Designing an antibody Fv against a bacterial S4 domain protein

An aspartate in a short loop, right beside a phenylalanine, is the most distinctive residue of this site on a bacterial RNA-binding S4 domain-containing protein.

Target sequence: METIKLRETDEFIKLGQALKAAGLVESGVEAKEVIQDGMVTVNGEVDTRRGRKLYPGDTASFDGQEIKIEK

Starting Fv: VH: QVQLVQSGAEVKKPGASVKVSCKASGYTLFFESVHWVRQAPGQGLEWMGRILLKAGITKYAPRLQDRVTMTRDTSTSTVYMELSSLRSEDTAVYYCARNGRTYMAYWGQGTTVTVSS VL: DVVMTQSPLSLPVTLGQPASISCKSSQSLLNDIFKSPLNWFQQRPGQSPRRLIYETSKRASGVPDRFSGSGSGTDFTLKISRVEAEDVGVYYCMQRLGSTITFGQGTRLEIK

Structure prediction before any mutation:
């Protein structure tokens, strides 16, 4: 499980940004495609919104890799 | 369980192309990325690239991007790696590897490609 | 690209003794926003590689507890507490920062 630590001033990170920051996709275009194709889950459920807000404690999963958001 | 079965060994001349297939069989839950990794005789592992099975999006190693093409056939759960303009240095065992719950969890049996005059 | 450097490249070990393999990356696998875990693979003679360690320290299914991984940033270690005959093979570290994958050169473990 990879971890994204939010900056002190950030309350969340968007799902597309999280995938890119974790290196699971290379671009915003790739993030949009895989999310909208239903290939990504948030907290175990498919989420098709690239703008889905991920807060501390949330997990996203893509391609057999999990990302946990931490403060 | 998931098994990855690759096409058989190939003998090629310099300048030719080779196309290696990798098919998933057995029970599968979820497969997105298929990677290709090659290993020259007595050498280490070299990552060639990967393709996302459903989306068809590719990423190639910079050293090979001009000669490698990866494609897929979602109806047969098969991916292909084609390497063109073959050289003797391309003699290697070519592996496919797929992600599962962890990165590169499943590996094919390998396909030997021999490039000789 | 990130370069992964393993040492030693050849590791003769007496049966039953511990073994340790170092892997160093040319840039940190940990940054301000996230950490990318290091992976270890084992390739026994004549076989395909298999996963050994993922997320730096987690053993893959079926991997004995004599194998352990540790490290962070640029320095990573694979340890075998008691080498057995079945452990003969080549060990590779692997990273995937930025979706580009690189392997270490491999460490050949042999029973002396």
């Amino acid at each position: 499980m990879e971890t994204i630590k939010l900056r002190e001033t950030d309350e969340f990170i968007k799902l597309g940004q999280a995938l890119k920051a974790a290196g699971l996709v290379e671009s915003g275009v790739e993030a949009k495609e895989v999310i909208q194709d239903g290939m990504v889950t948030v907290n175990g459920e498919v989420d098709t919104r690239r703008g889905r807000k991920l807060y501390p404690g949330d997990t996203a999963s893509f391609d057999g890799q999990e990302i946990k958001i931490e403060k | 369980q998931v098994q990855l079965v690759q096409s058989g060994a190939e003998v090629k001349k310099p300048g030719a192309s080779v196309k290696v297939s990798c098919k998933a069989s057995g029970y599968t839950l979820f497969f997105e990325s298929v990677h290709w990794v090659r290993q020259a005789p007595g050498q280490g592992l070299e990552w060639m690239g990967r393709i996302l099975l459903k989306a068809g999006i590719t990423k190639y190693a910079p050293r090979l991007q001009d000669r490698v093409t990866m494609t897929r056939d979602t109806s047969t759960s098969t991916v292909y790696m084609e390497l063109s303009s073959l050289r003797s240095e391309d003699t290697a065992v070519y592996y496919c590897a797929r992600n599962g719950r962890t990165y590169m969890a499943y590996w094919g049996q390998g396909t030997t490609v021999t490039v000789s005059s | 690209d990130v370069v992964m450097t393993q040492s030693p490249l050849s590791l003769p070990v007496t049966l039953g003794q511990p073994a340790s393999i170092s892997c160093k990356s040319s840039q940190s696998l940990l940054n301000d926003i996230f950490k990318s875990p290091l992976n270890w693979f084992q390739q026994r003679p004549g076989q395909s590689p298999r996963r050994l360690i993922y997320e730096t320290s987690k053993r893959a299914s079926g991997v004995p507890d004599r194998f352990s991984g540790s490290g962070s940033g640029t320095d990573f270690t694979l340890k075998i507490s008691r080498v057995e005959a079945e452990d003969v093979g080549v060990y590779y570290c692997m990273q995937r920062l930025g979706s580009t994958i690189t392997f270490g050169q491999g460490t050949r473990l042999e029973i002396k």

The structures and binding effects here are plausible, but all are computed rather than measured. H: and L: mark the binder's heavy and light chains, and unprefixed residues belong to the target. Numbering runs sequentially along each chain, without an antibody scheme. Each step is compared with the parent, the best design so far.

1. H:L52Q, in CDR-H2, comes out behind in the prediction, so the leucine stays. Neither the starting design nor this variant can be placed reliably on the target, which leaves no contacts to explain the difference.

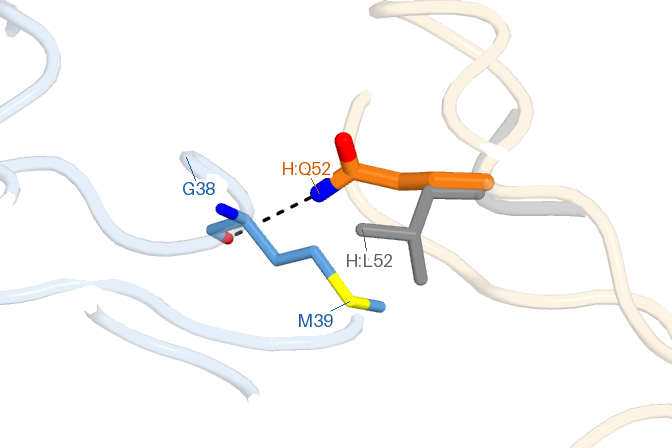
H:L52Q near Gly38 and Met39, with the parent overlaid on the variant's pose; old side chains are gray, new ones orange and target residues blue. In every panel, a dashed line is a polar contact in that particular model; only those that persist from model to model count as bonds in the text.

2. H:A55K, also in CDR-H2, is predicted to bind more tightly and becomes the parent. The Fv now has a well-defined placement, with H:Lys55 against Asp37 and Met39. A long, positive side chain plausibly suits this pairing of an acid and a hydrophobic neighbor.

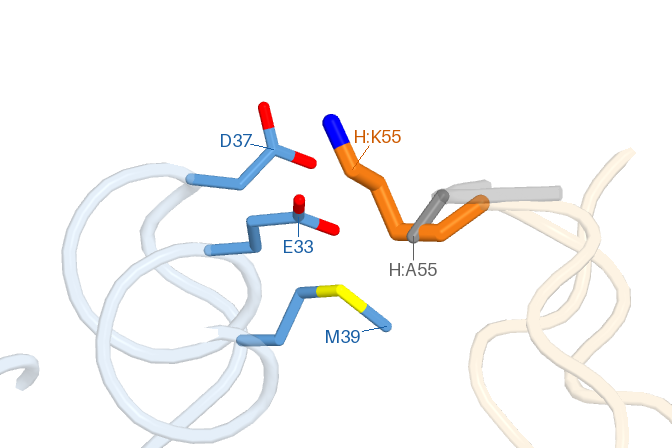
H:A55K with Glu33, Asp37 and Met39.

3. For L:S99D, in CDR-L3, the predicted effect is negative. L:Ser99 hydrogen-bonds to Glu26, whereas the aspartate variant has no dependable placement. Repulsion between carboxylates is a likely cause, and the serine remains.

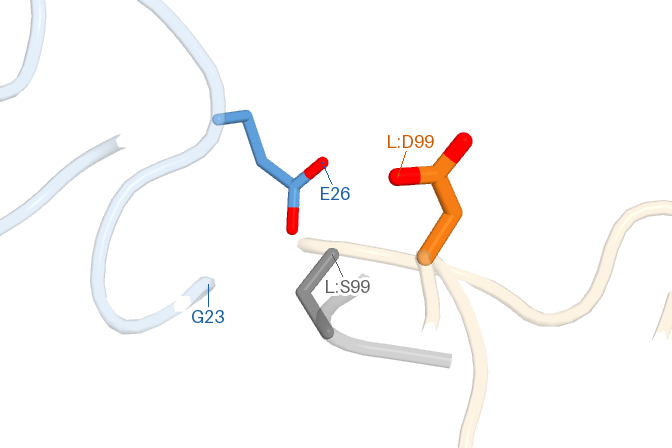
L:S99D overlaid on the parent's pose, near Gly23 and Glu26.

4. H:E32Y and H:S33Y, made together in CDR-H1, come out far ahead in the prediction and carry forward. H:Glu32 lies against Asp63; H:Tyr32 keeps that contact without the like charge and reaches Gly64. H:Tyr33 retains serine's backbone hydrogen bond to Asp63 and trades the side-chain one for bonds to Glu30 and the Leu24 backbone, while resting against Phe62 and Asp63. H:Lys55 gains a salt bridge to Asp37, though some light-chain contacts with Met1 and Glu2 disappear. This step cannot divide credit between the replacements.

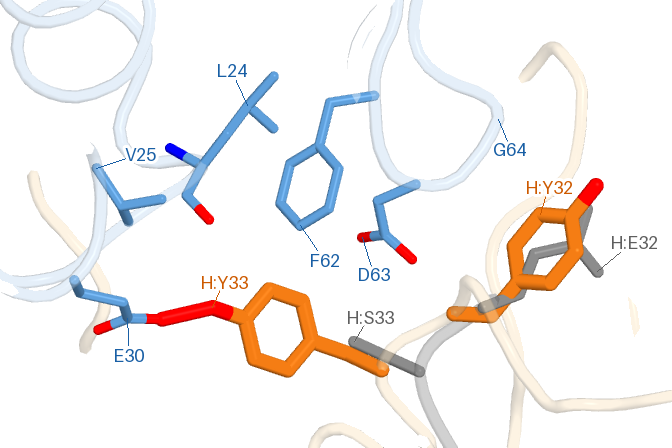
H:E32Y and H:S33Y with Leu24, Glu30, Phe62, Asp63 and Gly64.

5. L:I33E, in CDR-L1, is predicted to bind much more weakly and is dropped. L:Ile33 pairs backbones with Lys5 and nestles against Lys5, Arg7 and Ala21; with glutamate, the placement becomes uncertain. Despite the nearby positive charges, this spot seems to need nonpolar packing.

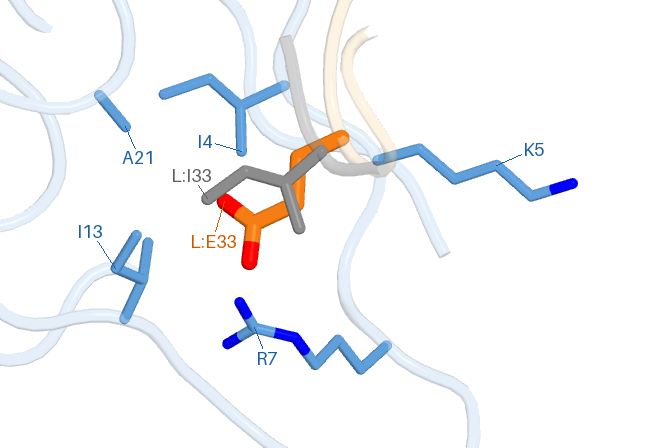
L:I33E overlaid on the parent's pose, near Ile4, Lys5, Arg7 and Ala21.

6. H:Y32R falls behind the parent in the prediction. Arginine still touches Asp63 but forms no salt bridge and lacks tyrosine's contact with Gly64. H:Leu52 also leaves Phe62. The ring, which stays, may fit this loop better than a flexible cation.

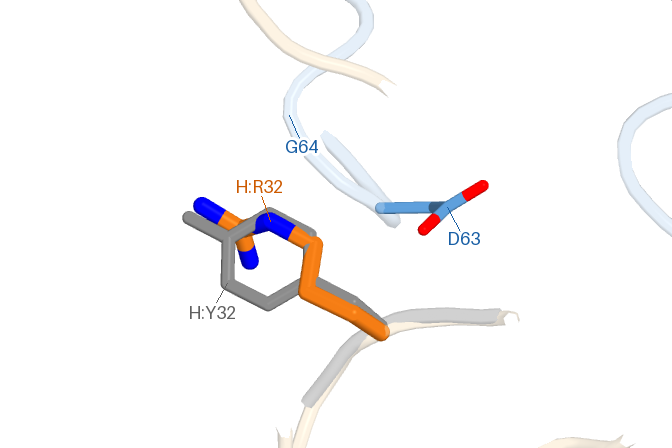
H:Y32R with Asp63 and Gly64.

7. The predicted effect of H:R50Y, in CDR-H2, is strongly negative. Arginine's salt bridge to Glu30 gives way to a tyrosine hydrogen bond to Glu26, and packing on Gly64, Lys5 and Glu26 is lost elsewhere. A neutral donor apparently cannot replace the charge at this acidic patch, so arginine is retained.

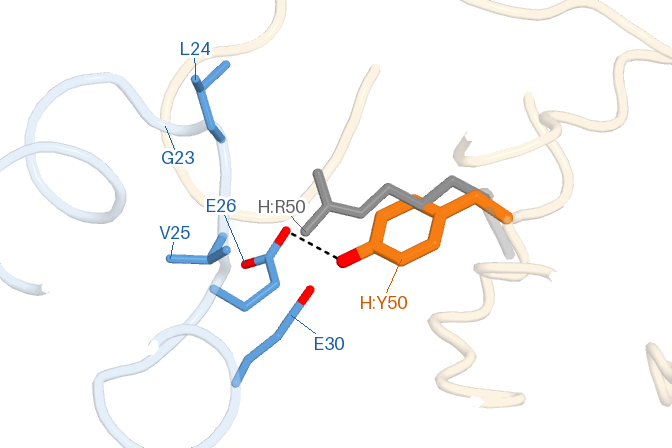
H:R50Y with Gly23, Glu26 and Glu30.

8. H:K54Y, in the same loop, comes out far behind in the prediction and is discarded. H:Lys54 forms a salt bridge with Asp37, hydrogen-bonds to its backbone and touches Met39. Tyrosine meets the same residues but loses the polar bonds, suggesting that these matter. L:Ile33 also loses packing against Lys5 and Ala21.

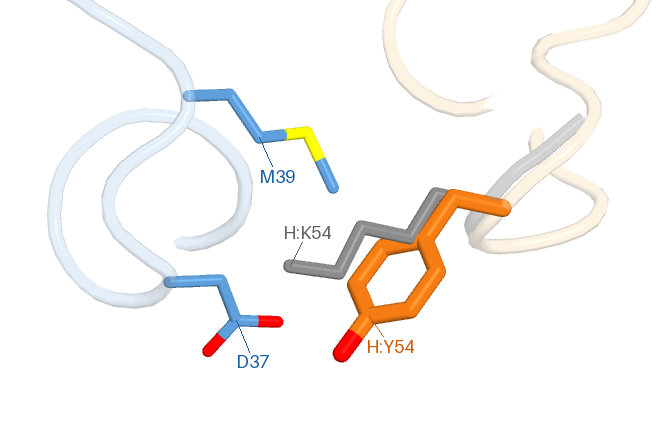
H:K54Y with Asp37 and Met39.

9. L:I33R with L:F34V leaves predicted binding about unchanged, and the parent stands. L:Arg33 preserves the backbone pairing with Lys5 and lies against Arg7, Ile13 and Ala21, although its charge approaches that of Arg7. L:Phe34 rests on Glu2, Ala21 and Ala22, while valine only grazes Thr3, Ile4 and those alanines. Arginine's long hydrocarbon stem may stand in for isoleucine, but the replacements could also offset each other.

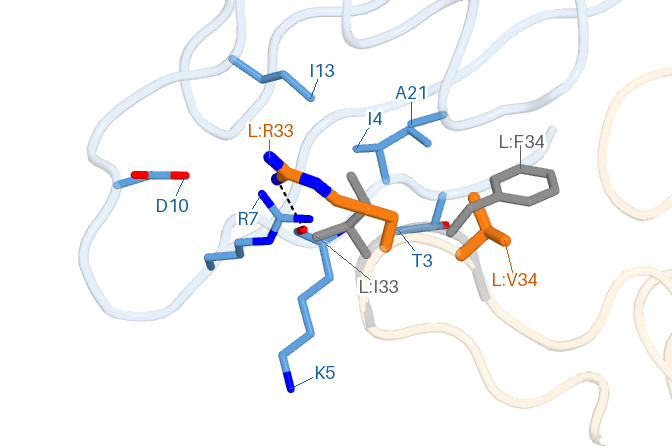
L:I33R and L:F34V with Thr3, Lys5, Arg7, Ile13 and Ala21.

10. With H:I57F, in CDR-H2, the Fv is predicted to bind more tightly, making a new parent. Like isoleucine, phenylalanine lies on the helix at Glu30 and Glu33, perhaps covering it better. The gain could also come from its neighbors: H:Arg50 switches its salt bridge from Glu30 to Glu26 and bonds to the Gly23 backbone, while H:Tyr33 exchanges its Glu30 hydrogen bond for packing on Leu24.

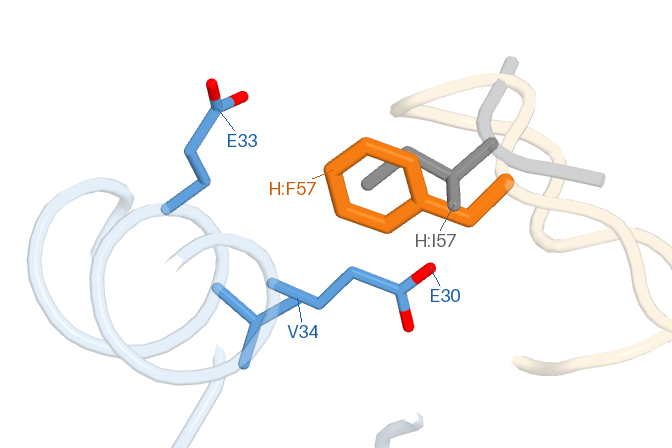
H:I57F with Glu30, Glu33 and Val34.

11. H:Y103P, in CDR-H3, has a positive predicted effect and is kept. Tyrosine sits against Gln65, which proline merely brushes, so the benefit is probably indirect, perhaps through loop shape. New hydrogen bonds link H:Asn99 to the Asp63 backbone, L:Asn31 to the Ala21 backbone, and L:Ser36 to Glu2.

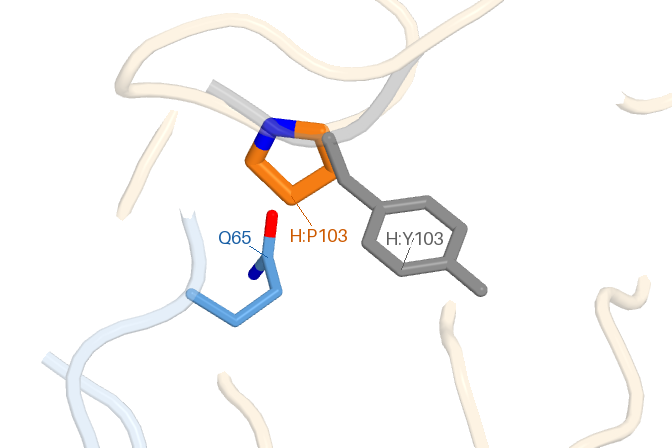
H:Y103P with Gln65.

12. L:G98L, in CDR-L3, is predicted to bind more weakly, so glycine stays. Glycine skims Ala22 and Gly23, but leucine finds no lasting contact. Heavy-chain contacts reshuffle, with losses at Gly23, Leu24 and Val34 and gains at Glu30, Asp63 and Gln65. The loop may need glycine's small size or flexibility.

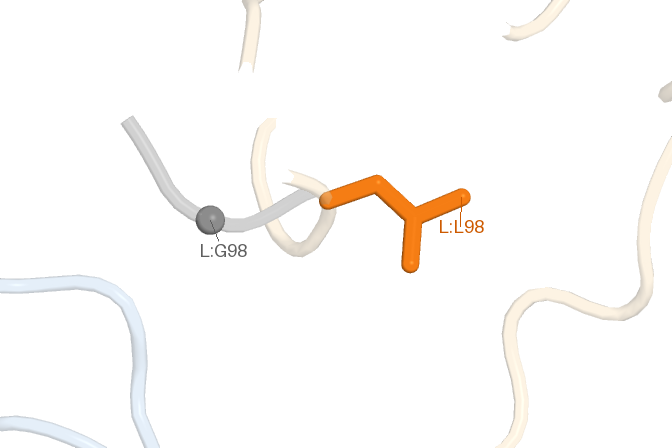
L:G98L, with the parent overlaid on the variant's pose and no target residue near enough to draw.

13. H:Y33S, a return to the starting residue, comes out behind in the prediction and is not kept. Serine hydrogen-bonds to Asp63 but gives up the Leu24 backbone bond and the packing on Leu24 and Phe62. This isolates a contribution from H:Tyr33, at least in the present parent.

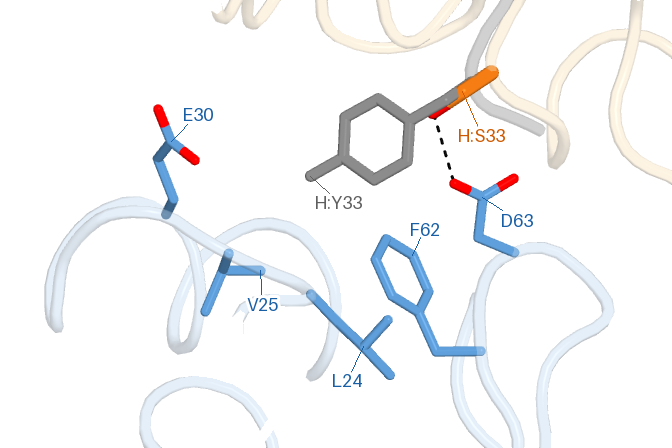
H:Y33S with Leu24, Phe62 and Asp63.

14. The predicted effect of H:T102E, in CDR-H3, is roughly neutral, and threonine remains. Neither side chain engages the target consistently, which may explain the tolerance, although the bonds from H:Asn99 and L:Asn31 to the target backbone disappear.

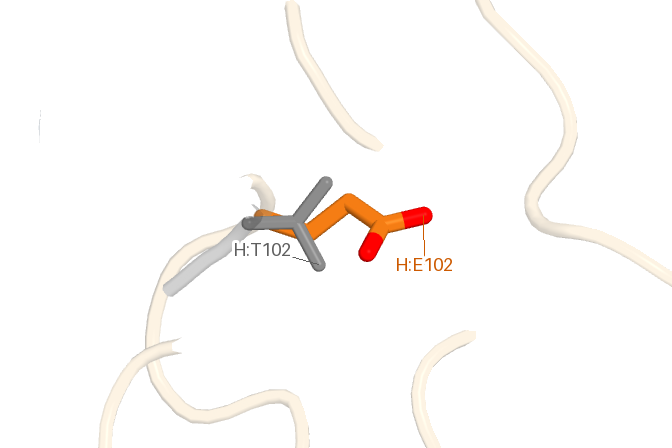
H:T102E, with no target residue within drawing range.

15. L:R96F, in CDR-L3, is predicted to bind far more weakly and is set aside. L:Arg96 forms a salt bridge with Glu2 and a hydrogen bond to the Ala22 backbone. Phenylalanine can make neither and hardly reaches Glu2 and Gln65. The loss of these bonds, along with the L:Asp32 salt bridge to Arg7, probably explains the drop.

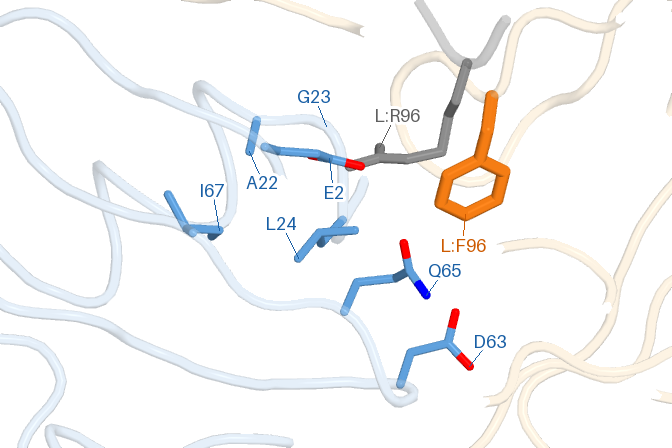
L:R96F with Glu2, Ala22 and Gln65.

16. L:K35R, in CDR-L1, comes out about level in the prediction, leaving lysine in place. Either residue pairs its backbone with that of Thr3, an interaction that should depend little on the side chain.

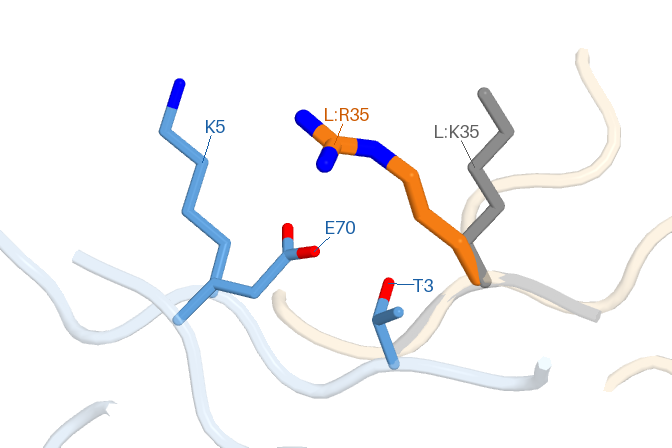
L:K35R with Thr3, Lys5 and Glu70.

The best design overall is the parent from step 11, carrying H:E32Y, H:S33Y, H:A55K, H:I57F and H:Y103P. It has a confidently modelled interface and is predicted to bind far more tightly than the start.

Final Fv: VH: QVQLVQSGAEVKKPGASVKVSCKASGYTLFFYYVHWVRQAPGQGLEWMGRILLKKGFTKYAPRLQDRVTMTRDTSTSTVYMELSSLRSEDTAVYYCARNGRTPMAYWGQGTTVTVSS VL: DVVMTQSPLSLPVTLGQPASISCKSSQSLLNDIFKSPLNWFQQRPGQSPRRLIYETSKRASGVPDRFSGSGSGTDFTLKISRVEAEDVGVYYCMQRLGSTITFGQGTRLEIK

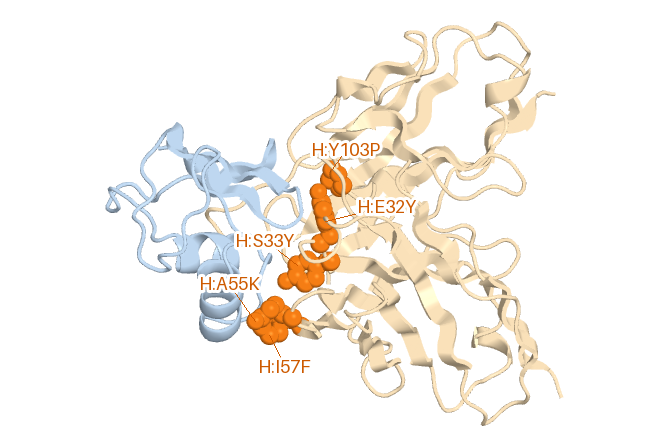
The final complex, with the target pale blue, the binder pale orange and the changed side chains as orange spheres.

On this target, the predictions favor positive side chains facing the acids: H:Arg50 at Glu26, H:Lys54 and H:Lys55 around Asp37 and Glu33, and L:Arg96 at Glu2. They favor aromatic rings where there is surface to cover, with H:Tyr32 on Asp63, H:Tyr33 spanning Leu24, Phe62 and Asp63, and H:Phe57 on the helix. CDR-L1 pairs its backbone with the strand at Thr3 and Lys5, and appears to need a side chain with ample hydrocarbon where L:Ile33 sits. H:Pro103 and L:Gly98 are preferred despite little direct contact, possibly for loop shape.

The predictions argue against acids in place of L:Ile33 or L:Ser99, and against aromatic replacements for H:Arg50, H:Lys54 or L:Arg96. Nor do they reward an opposite charge merely for being nearby, as arginine beside Asp63 shows. They favor charges that form salt bridges while the surrounding packing stays intact.